# Mutating a nanobody against a Nostoc JAB domain protein

Target, a JAB domain-containing protein from Nostoc: MNLVNYIIAATDELPPITAQLYEYIFAANGVFIRAKRSFMEAMWPIGECEIRGLAEVEAYLRWEGEQIPFSFLNQMLVDAQSTHNEVLWYLWQETDWLMSKPEQLASPHSVTPVYHSLVNTDYEKALVEVHSHGDMRPFFSSQDNADEQGFRIYAVLGCVRSRPAISVRIGLAGYFCPIPAYMVFADFNNDLIEDTYEH

Starting nanobody (VHH): QVQLQESGGGLVQAGGSLRLSCAASGSISSVLAMGWYRQAPGKQRELVAHSLKSGLNIYADSVKGRFTISRDNAKNTVYLQMNSLKPEDTAVYYCNAYVTDLDGKRGTYWGQGTQVTVSS

Here is the predicted structure of the unmutated complex.
């Protein structure tokens, strides 16, 4: 079993995902990345590819998880408002959604979980990572891109003390696919927190 | 301000097919996503499929491979092709759209719902 596979889409019926990490798909309509984990499977374009004779494939997100109750987002916002530092949260689903704030080193401009052996097993379970940017807009920075390598949903809360806003994306191996916040958070209220999707 | 017009529901035997459509109209600057949720009696509303402006299609695990969503951006219309229907697909299907209005505000809008009934 390979860590990474490379698939040529000779037909539009792709084989099952077997790579441990992710797979590249070369299709008539682009180069795609795909992966599966508990609760989700996704495939989206990451580059252009024009090879005659290949089939076209469609990007997708297959979602098994429930939406996260909006109350978690409210709690994260309150926590972010109580400090000038960035804050990092992990969220995962068992019977119900659970959230933890791992032991972390934080400043107004960065947040990093404390590495090792005090082991935040919640990281391994996390389907969703959220961090805050304090009063700044919720853009994913180049540092966020470098840090956000696992197959997860990533979100940034920003403008937390003015007009709170959120950006949400799927991430995998340094490739990203923006998605609207309401796909992740139940009963999402754009009047309380602005979703920046496709701004 | 924004209205969703749904069509295509009905009664069908198991193994059959239906196609739903939904058109958005009104004070729309951009349609960011469109699709369907469904609600069976006594159950919570659940995601079925959504098509994002980016081209990403989102599916519930229970329908992937049987249902296909597609979108006509020129008409602000989305279609759901439902194949290999099962009795557990019986529900009211609600069109849902995520829209930026002409004032630049974002919000979700819901259709009235259309009944899909799959008999065994």
């Amino acid at each position: 079993m390979n860590l990474v596979n490379y698939i040529i889409a000779a037909t539009d019926e792709l084989p099952p995902i077997t790579a441990q990490l992710y797979e590249y798909i070369f299709a008539a309509n682009g180069v795609f990345i795909r992966a599966k984990r508990s609760f989700m499977e996704a495939m989206w374009p990451i580059g252009e590819c024009e090879i005659r004779g290949l089939a076209e494939v469609e990007a997708y997100l297959r979602w098994e998880g429930e939406q996260i109750p909006f109350s978690f987002l409210n709690q994260m916002l309150v926590d972010a408002q109580s400090t000038h530092n960035e804050v990092l949260w992990y969220l995962w689903q068992e019977t119900d959604w659970l959230m933890s704030k791992p032991e972390q080193l934080a400043s107004p401009h960065s947040v990093t979980p404390v590495y090792h052996s005090l082991v935040n097993t919640d990281y391994e379970k996390a389907l969703v990572e959220v961090h805050s940017h304090g009063d700044m807009r919720p853009f994913f920075s180049s540092q966020d891109n470098a840090d956000e390598q696992g197959f997860r949903i990533y979100a940034v809360l920003g403008c937390v003390r003015s007009r709170p806003a959120i950006s949400v994306r799927i991430g995998l191996a340094g490739y990203f696919c923006p998605i609207p916040a309401y796909m992740v958070f139940a009963d999402f209220n754009n009047d309380l927190i602005e979703d920046t999707y496709e701004h | 301000q924004v209205q969703l017009q749904e069509s295509g529901g009905g009664l069908v035997q198991a193994g059959g097919s239906l196609r739903l459509s939904c058109a958005a109209s009104g004070s729309i600057s951009s349609v960011l996503a469109m699709g369907w949720y469904r609600q069976a009696p006594g159950k919570q509303r659940e995601l079925v499929a959504h098509s994002l402006k980016s081209g990403l299609n989102i599916y519930a695990d229970s329908v992937k491979g049987r249902f296909t969503i597609s979108r006509d951006n020129a008409k602000n219309t989305v279609y759901l092709q439902m194949n290999s229907l099962k009795p557990e697909d019986t529900a009211v299907y609600y069109c849902n759209a995520y829209v930026t209005d002409l004032d630049g505000k974002r919000g979700t809008y819901w259709g009235q719902g259309t009944q899909v009934t799959v008999s065994s």

The site has two main parts. The nanobody's CDR2 pairs backbone to backbone with target Leu61 and Trp63, and packs against target Ile179, Pro180 and Met183. CDR1 and CDR3 cover target Tyr182 and the loop from Asn190 to His199.

All structures are predicted, and every change in binding reflects a model's assessment of the interface, not an experiment. Numbering runs sequentially along each chain, without an antibody scheme. Each candidate is built from and compared with the template, the best nanobody so far.

## 1. Leu32Met and Arg106Asn

Leu32 in CDR1 rests on target Tyr197 and Glu198. Arg106 in CDR3 hydrogen-bonds to target His199 and the backbone of Asp195, Tyr197 and Glu198. Predicted affinity falls. Met32 keeps leucine's partners, but Asn106 retains only the Asp195 bond. Its shorter reach is a plausible cause, though the two mutations cannot be separated.

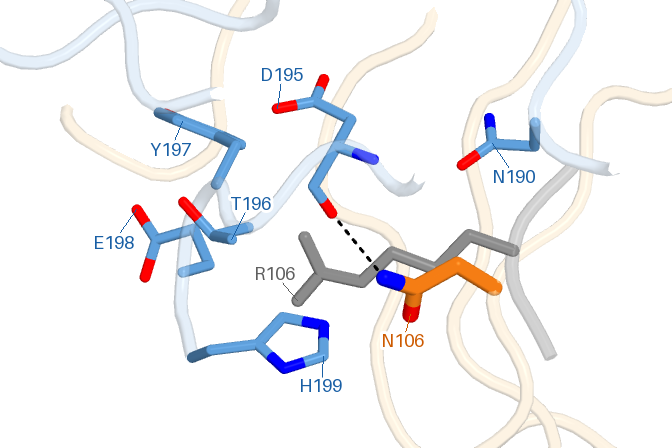
Arg106Asn beside target Asp195 to His199, with the old side chain gray, the new one orange and target residues blue. The close-ups each come from a single predicted structure, whose polar contacts are dashed; the text counts only contacts that most of the models share.

## 2. Thr108Trp

Thr108 in CDR3 sits against target Tyr182. Predicted affinity falls sharply. Tryptophan still touches Tyr182, but contacts shift elsewhere: nanobody Lys53 gains a salt bridge to target Glu198, while nanobody Asp61 and Tyr98 lose hold of target Arg62 and Pro180, respectively. The bulky ring may unsettle the whole fit.

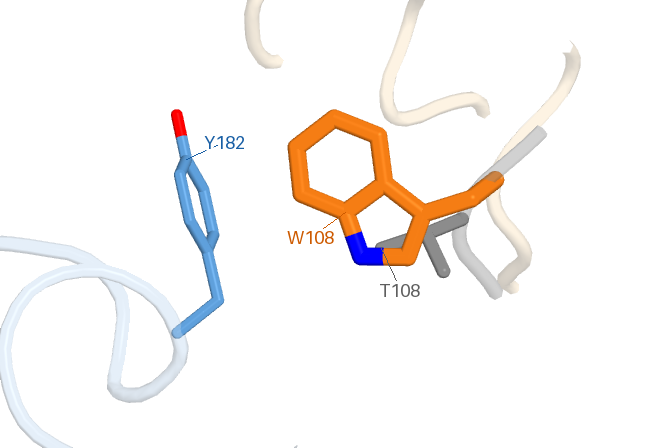
Thr108Trp next to target Tyr182.

## 3. Ser54Phe

Ser54 in CDR2 only grazes target Tyr197 and Glu198. The mutation is computed to be strongly unfavorable. The nanobody can no longer be placed with confidence, so there are no new contacts to interpret. A lightly touching serine does not necessarily have room for a ring.

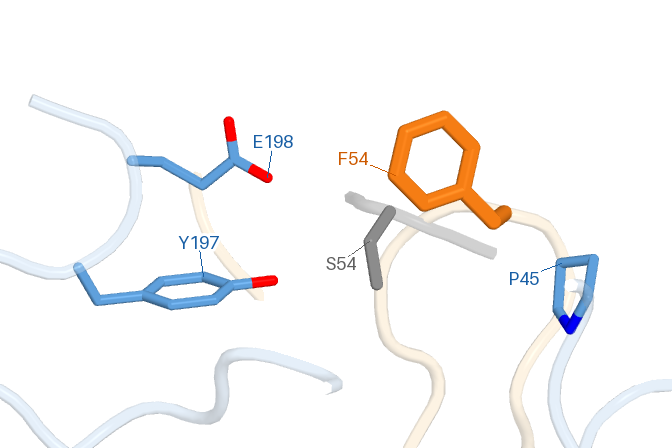
Ser54Phe laid onto the template's pose, near target Tyr197 and Glu198.

## 4. Leu32Phe and Leu56Phe

Leu32 contacts target Tyr197 and Glu198, while Leu56 in CDR2 lies along target Ala59, Tyr60 and Leu61. Predicted affinity falls steeply, and no reliable binding orientation emerges. Either rigid ring could crowd a space that accommodates leucine.

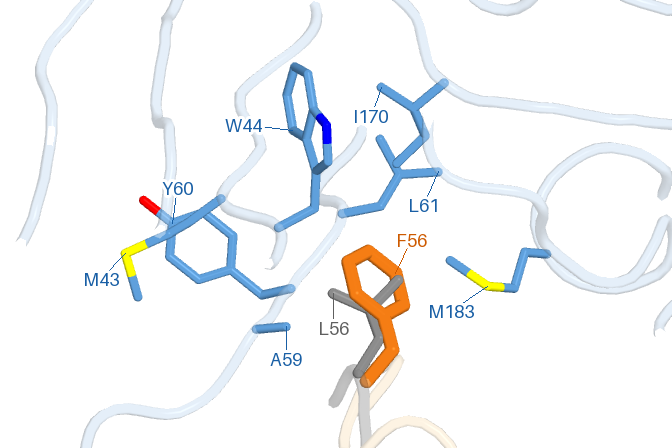
Leu56Phe with target Ala59, Tyr60, Leu61 and neighbors.

## 5. Ser54Leu

Here the serine at the edge of target Tyr197 and Glu198 becomes aliphatic. This is computed to be highly unfavorable, again with an uncertain placement. Together with phenylalanine, it suggests that large hydrophobic groups suit this position poorly.

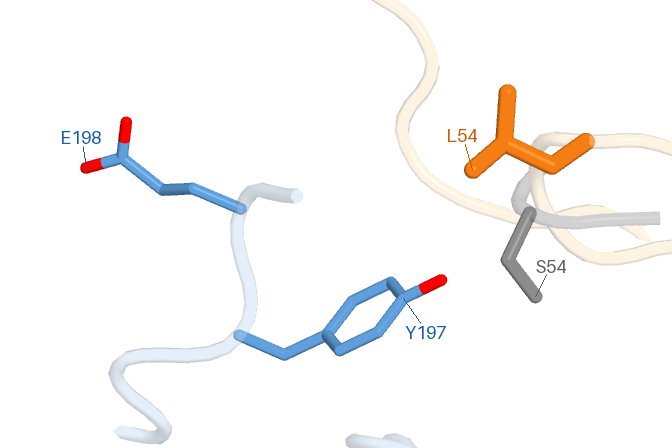
Ser54Leu near target Tyr197 and Glu198.

## 6. Ser54Asp and Arg106Lys

Ser54 brushes the same target loop that Arg106 grips through several hydrogen bonds. Predicted affinity falls with this pair. Asp54 finds no consistent partner, and Lys106 only skims the loop. Lysine preserves the charge but lacks arginine's broad array of hydrogen-bond donors, which may matter here. Aspartate near target Glu198 could also contribute.

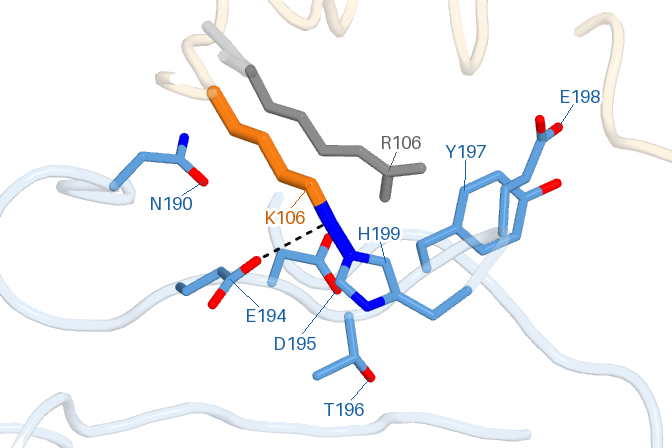
Arg106Lys beside target Asn190 and Glu194 to His199.

## 7. Leu52Val

Leu52 in CDR2 nestles against target Ile179 and Pro180. Although the mutation is conservative, predicted affinity falls a long way. The modelled complex becomes unreliable. Valine is shorter and branches closer to the backbone, so it may fail to reach this hydrophobic patch.

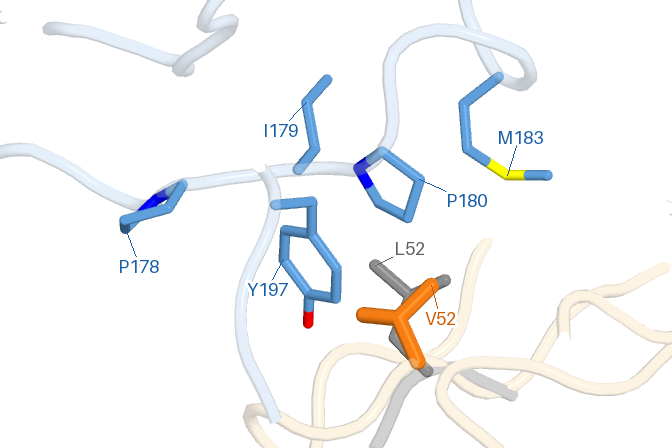
Leu52Val with target Ile179, Pro180 and Met183.

## 8. Asn57Leu

Asn57 in CDR2 makes a backbone hydrogen bond with target Leu61. The mutation is computed to be favorable, and this candidate becomes the template. Leu57 keeps that bond, adds another to the backbone of target Ala59 and packs against target Glu58. The benefit may come from the extended backbone pairing, which does not itself require a leucine side chain.

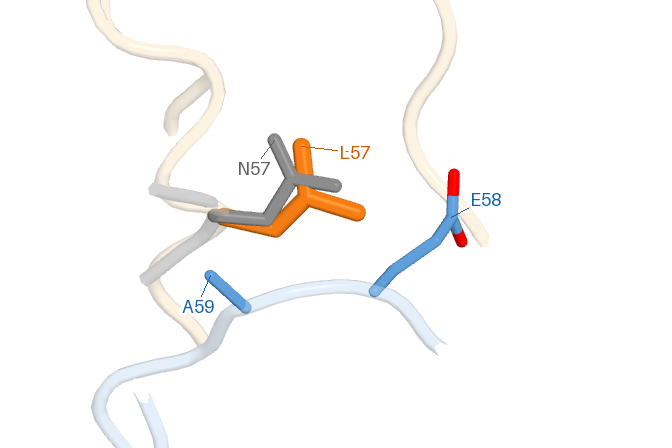
Asn57Leu beside target Glu58 and Ala59.

## 9. Lys53Asp

Lys53 in CDR2 makes only glancing contact with target Tyr197 and Glu198. Predicted affinity rises, so Asp53 is carried forward. It hydrogen-bonds to target Tyr197 and packs against His199, which nanobody Ser54 now touches too. Nanobody Arg106 meanwhile gives up target Glu198 and His199. A short hydrogen-bond acceptor seems to serve this loop better than a long cation, despite the nearby glutamate.

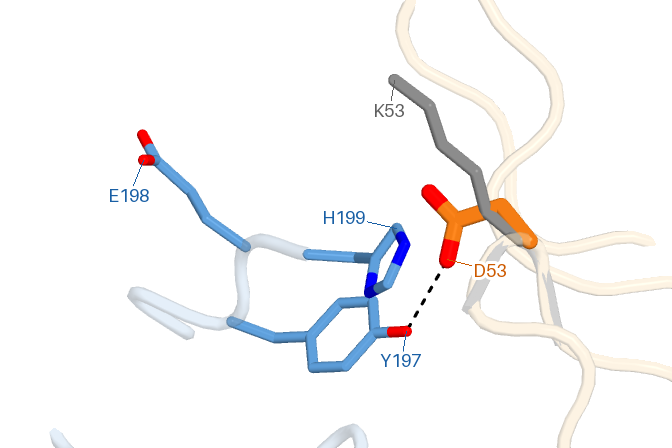
Lys53Asp with target Tyr197, Glu198 and His199.

## 10. Leu32Pro

In the current template, Leu32 packs against target Tyr197 alone. Predicted affinity is essentially unchanged, and leucine stays. Proline preserves the contact, suggesting that a compact nonpolar group is enough.

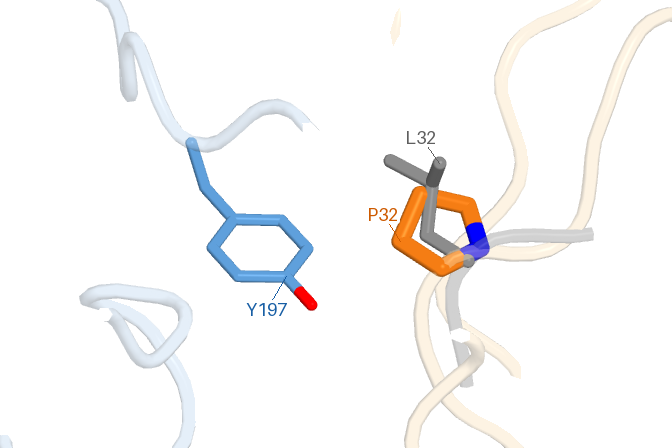
Leu32Pro against target Tyr197.

## 11. Asp53Glu and Ser54Ile

Asp53 hydrogen-bonds to target Tyr197, and both it and Ser54 touch target His199. The combination is computed to be very unfavorable, leaving no trustworthy pose. Isoleucine fits the pattern of bulky hydrophobic residues faring badly at 54, but the longer acid at 53 could also misplace its hydrogen bond.

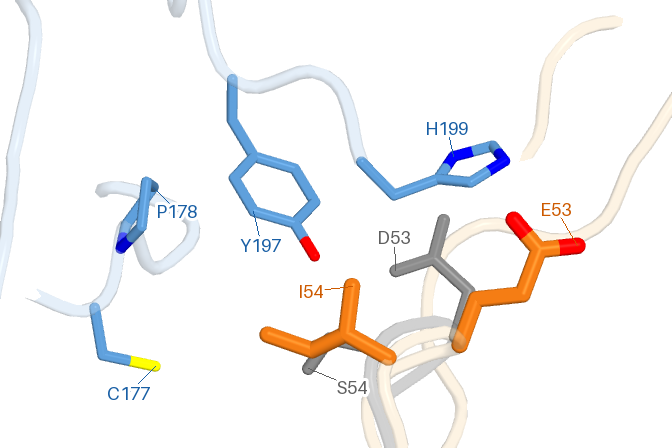
Asp53Glu and Ser54Ile near target Tyr197 and His199.

## 12. Gly55Ala

Gly55 in CDR2 has only marginal contact with target Ala59. Adding a methyl group makes predicted affinity fall sharply. The local contact is unchanged and does not explain this. Glycine may permit a turn conformation that alanine strains, and more distant contacts do suffer, including nanobody Tyr98's hydrogen bond to target Asn190.

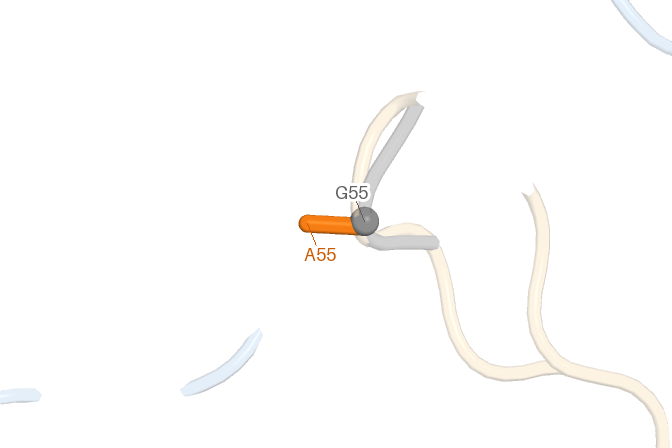
Gly55Ala, with no target residue close enough to draw.

## 13. Leu32Val and Ile58Val

Leu32 leans on target Tyr197, and Ile58 in CDR2 on target Leu61 and Met183. Predicted affinity rises, and both valines enter the template. Each keeps its predecessor's partners, while nanobody Tyr98 adds packing against target Asn190. Smaller side chains may let the surfaces settle together, but neither mutation can be credited alone.

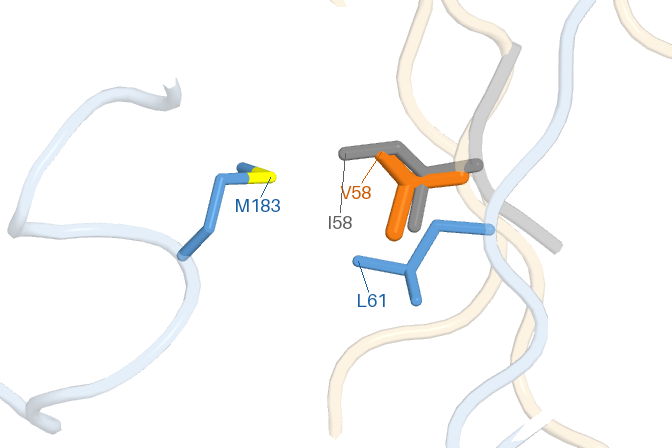
Ile58Val against target Leu61 and Met183.

## 14. Gly55Asn and Arg106Tyr

Gly55 just reaches target Ala59, and Arg106 bonds to the backbone of target Asp195 and Tyr197. This candidate is computed to be strongly unfavorable, and its position on the target is uncertain. Losing glycine's flexibility, arginine's donors or both could be responsible.

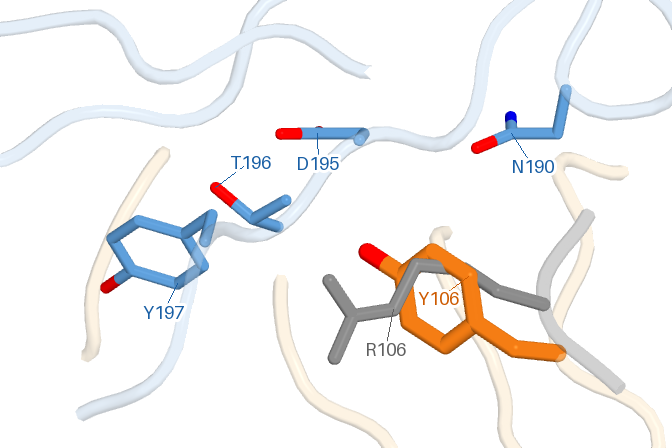
Arg106Tyr laid onto the template's pose, beside target Asn190, Asp195, Thr196 and Tyr197.

## 15. Leu57Asn

Leu57 packs against target Glu58 and pairs with the backbone of Ala59 and Leu61. Restoring asparagine leaves predicted affinity about level, so the template keeps leucine. The Glu58 contact disappears, but both backbone bonds survive. In this background, the pairing appears to matter more than the side chain.

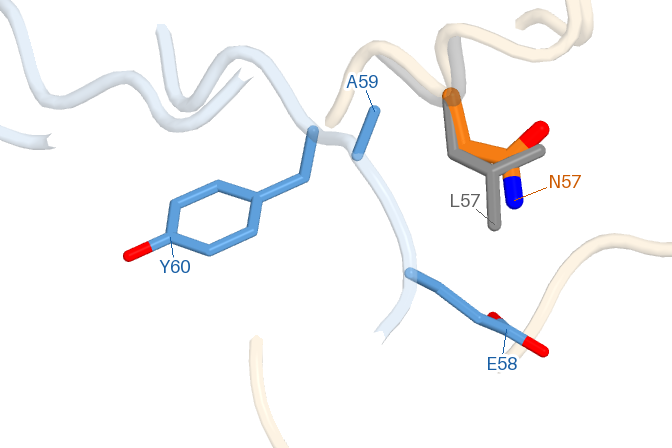
Leu57Asn beside target Glu58, Ala59 and Tyr60.

## What the predictions favor

The best design is candidate 13, carrying Leu32Val, Lys53Asp, Asn57Leu and Ile58Val. Its interface is confidently modelled, and its predicted affinity is far above that of the starting nanobody.

Final sequence: QVQLQESGGGLVQAGGSLRLSCAASGSISSVVAMGWYRQAPGKQRELVAHSLDSGLLVYADSVKGRFTISRDNAKNTVYLQMNSLKPEDTAVYYCNAYVTDLDGKRGTYWGQGTQVTVSS

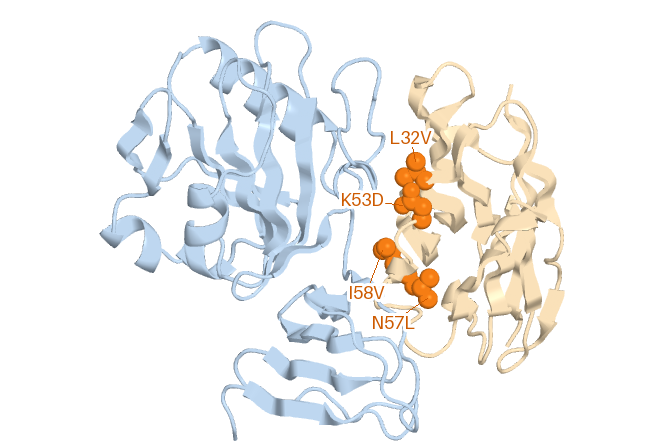
The final complex, with the target pale blue, the nanobody pale orange and the mutated side chains as orange spheres.

The predictions favor a CDR2 whose backbone, at nanobody positions 57, 59 and 61, pairs with target Ala59, Leu61 and Trp63. Leucine or asparagine serves at 57. Around this pairing, the best design uses aliphatic side chains: Leu52 on target Pro180, Leu56 along target Ala59 to Leu61, and Val58 on target Leu61 and Met183.

For target Tyr197 and His199, the preferred partners are compact: aspartate at nanobody position 53 and serine at 54, with a modest nonpolar residue at 32 against the tyrosine. In CDR3, Arg106 bonds to the target loop's backbone and is worth keeping, although it was only replaced alongside other mutations. Nanobody Tyr98 bonds to target Asn190 and Asp195, and Lys105 forms a salt bridge with target Asp191, but neither was varied.

The changes to avoid, by these predictions, are large hydrophobic residues at 54, tryptophan at 108, shortening Leu52, replacing Gly55, and phenylalanines at 32 and 56 together.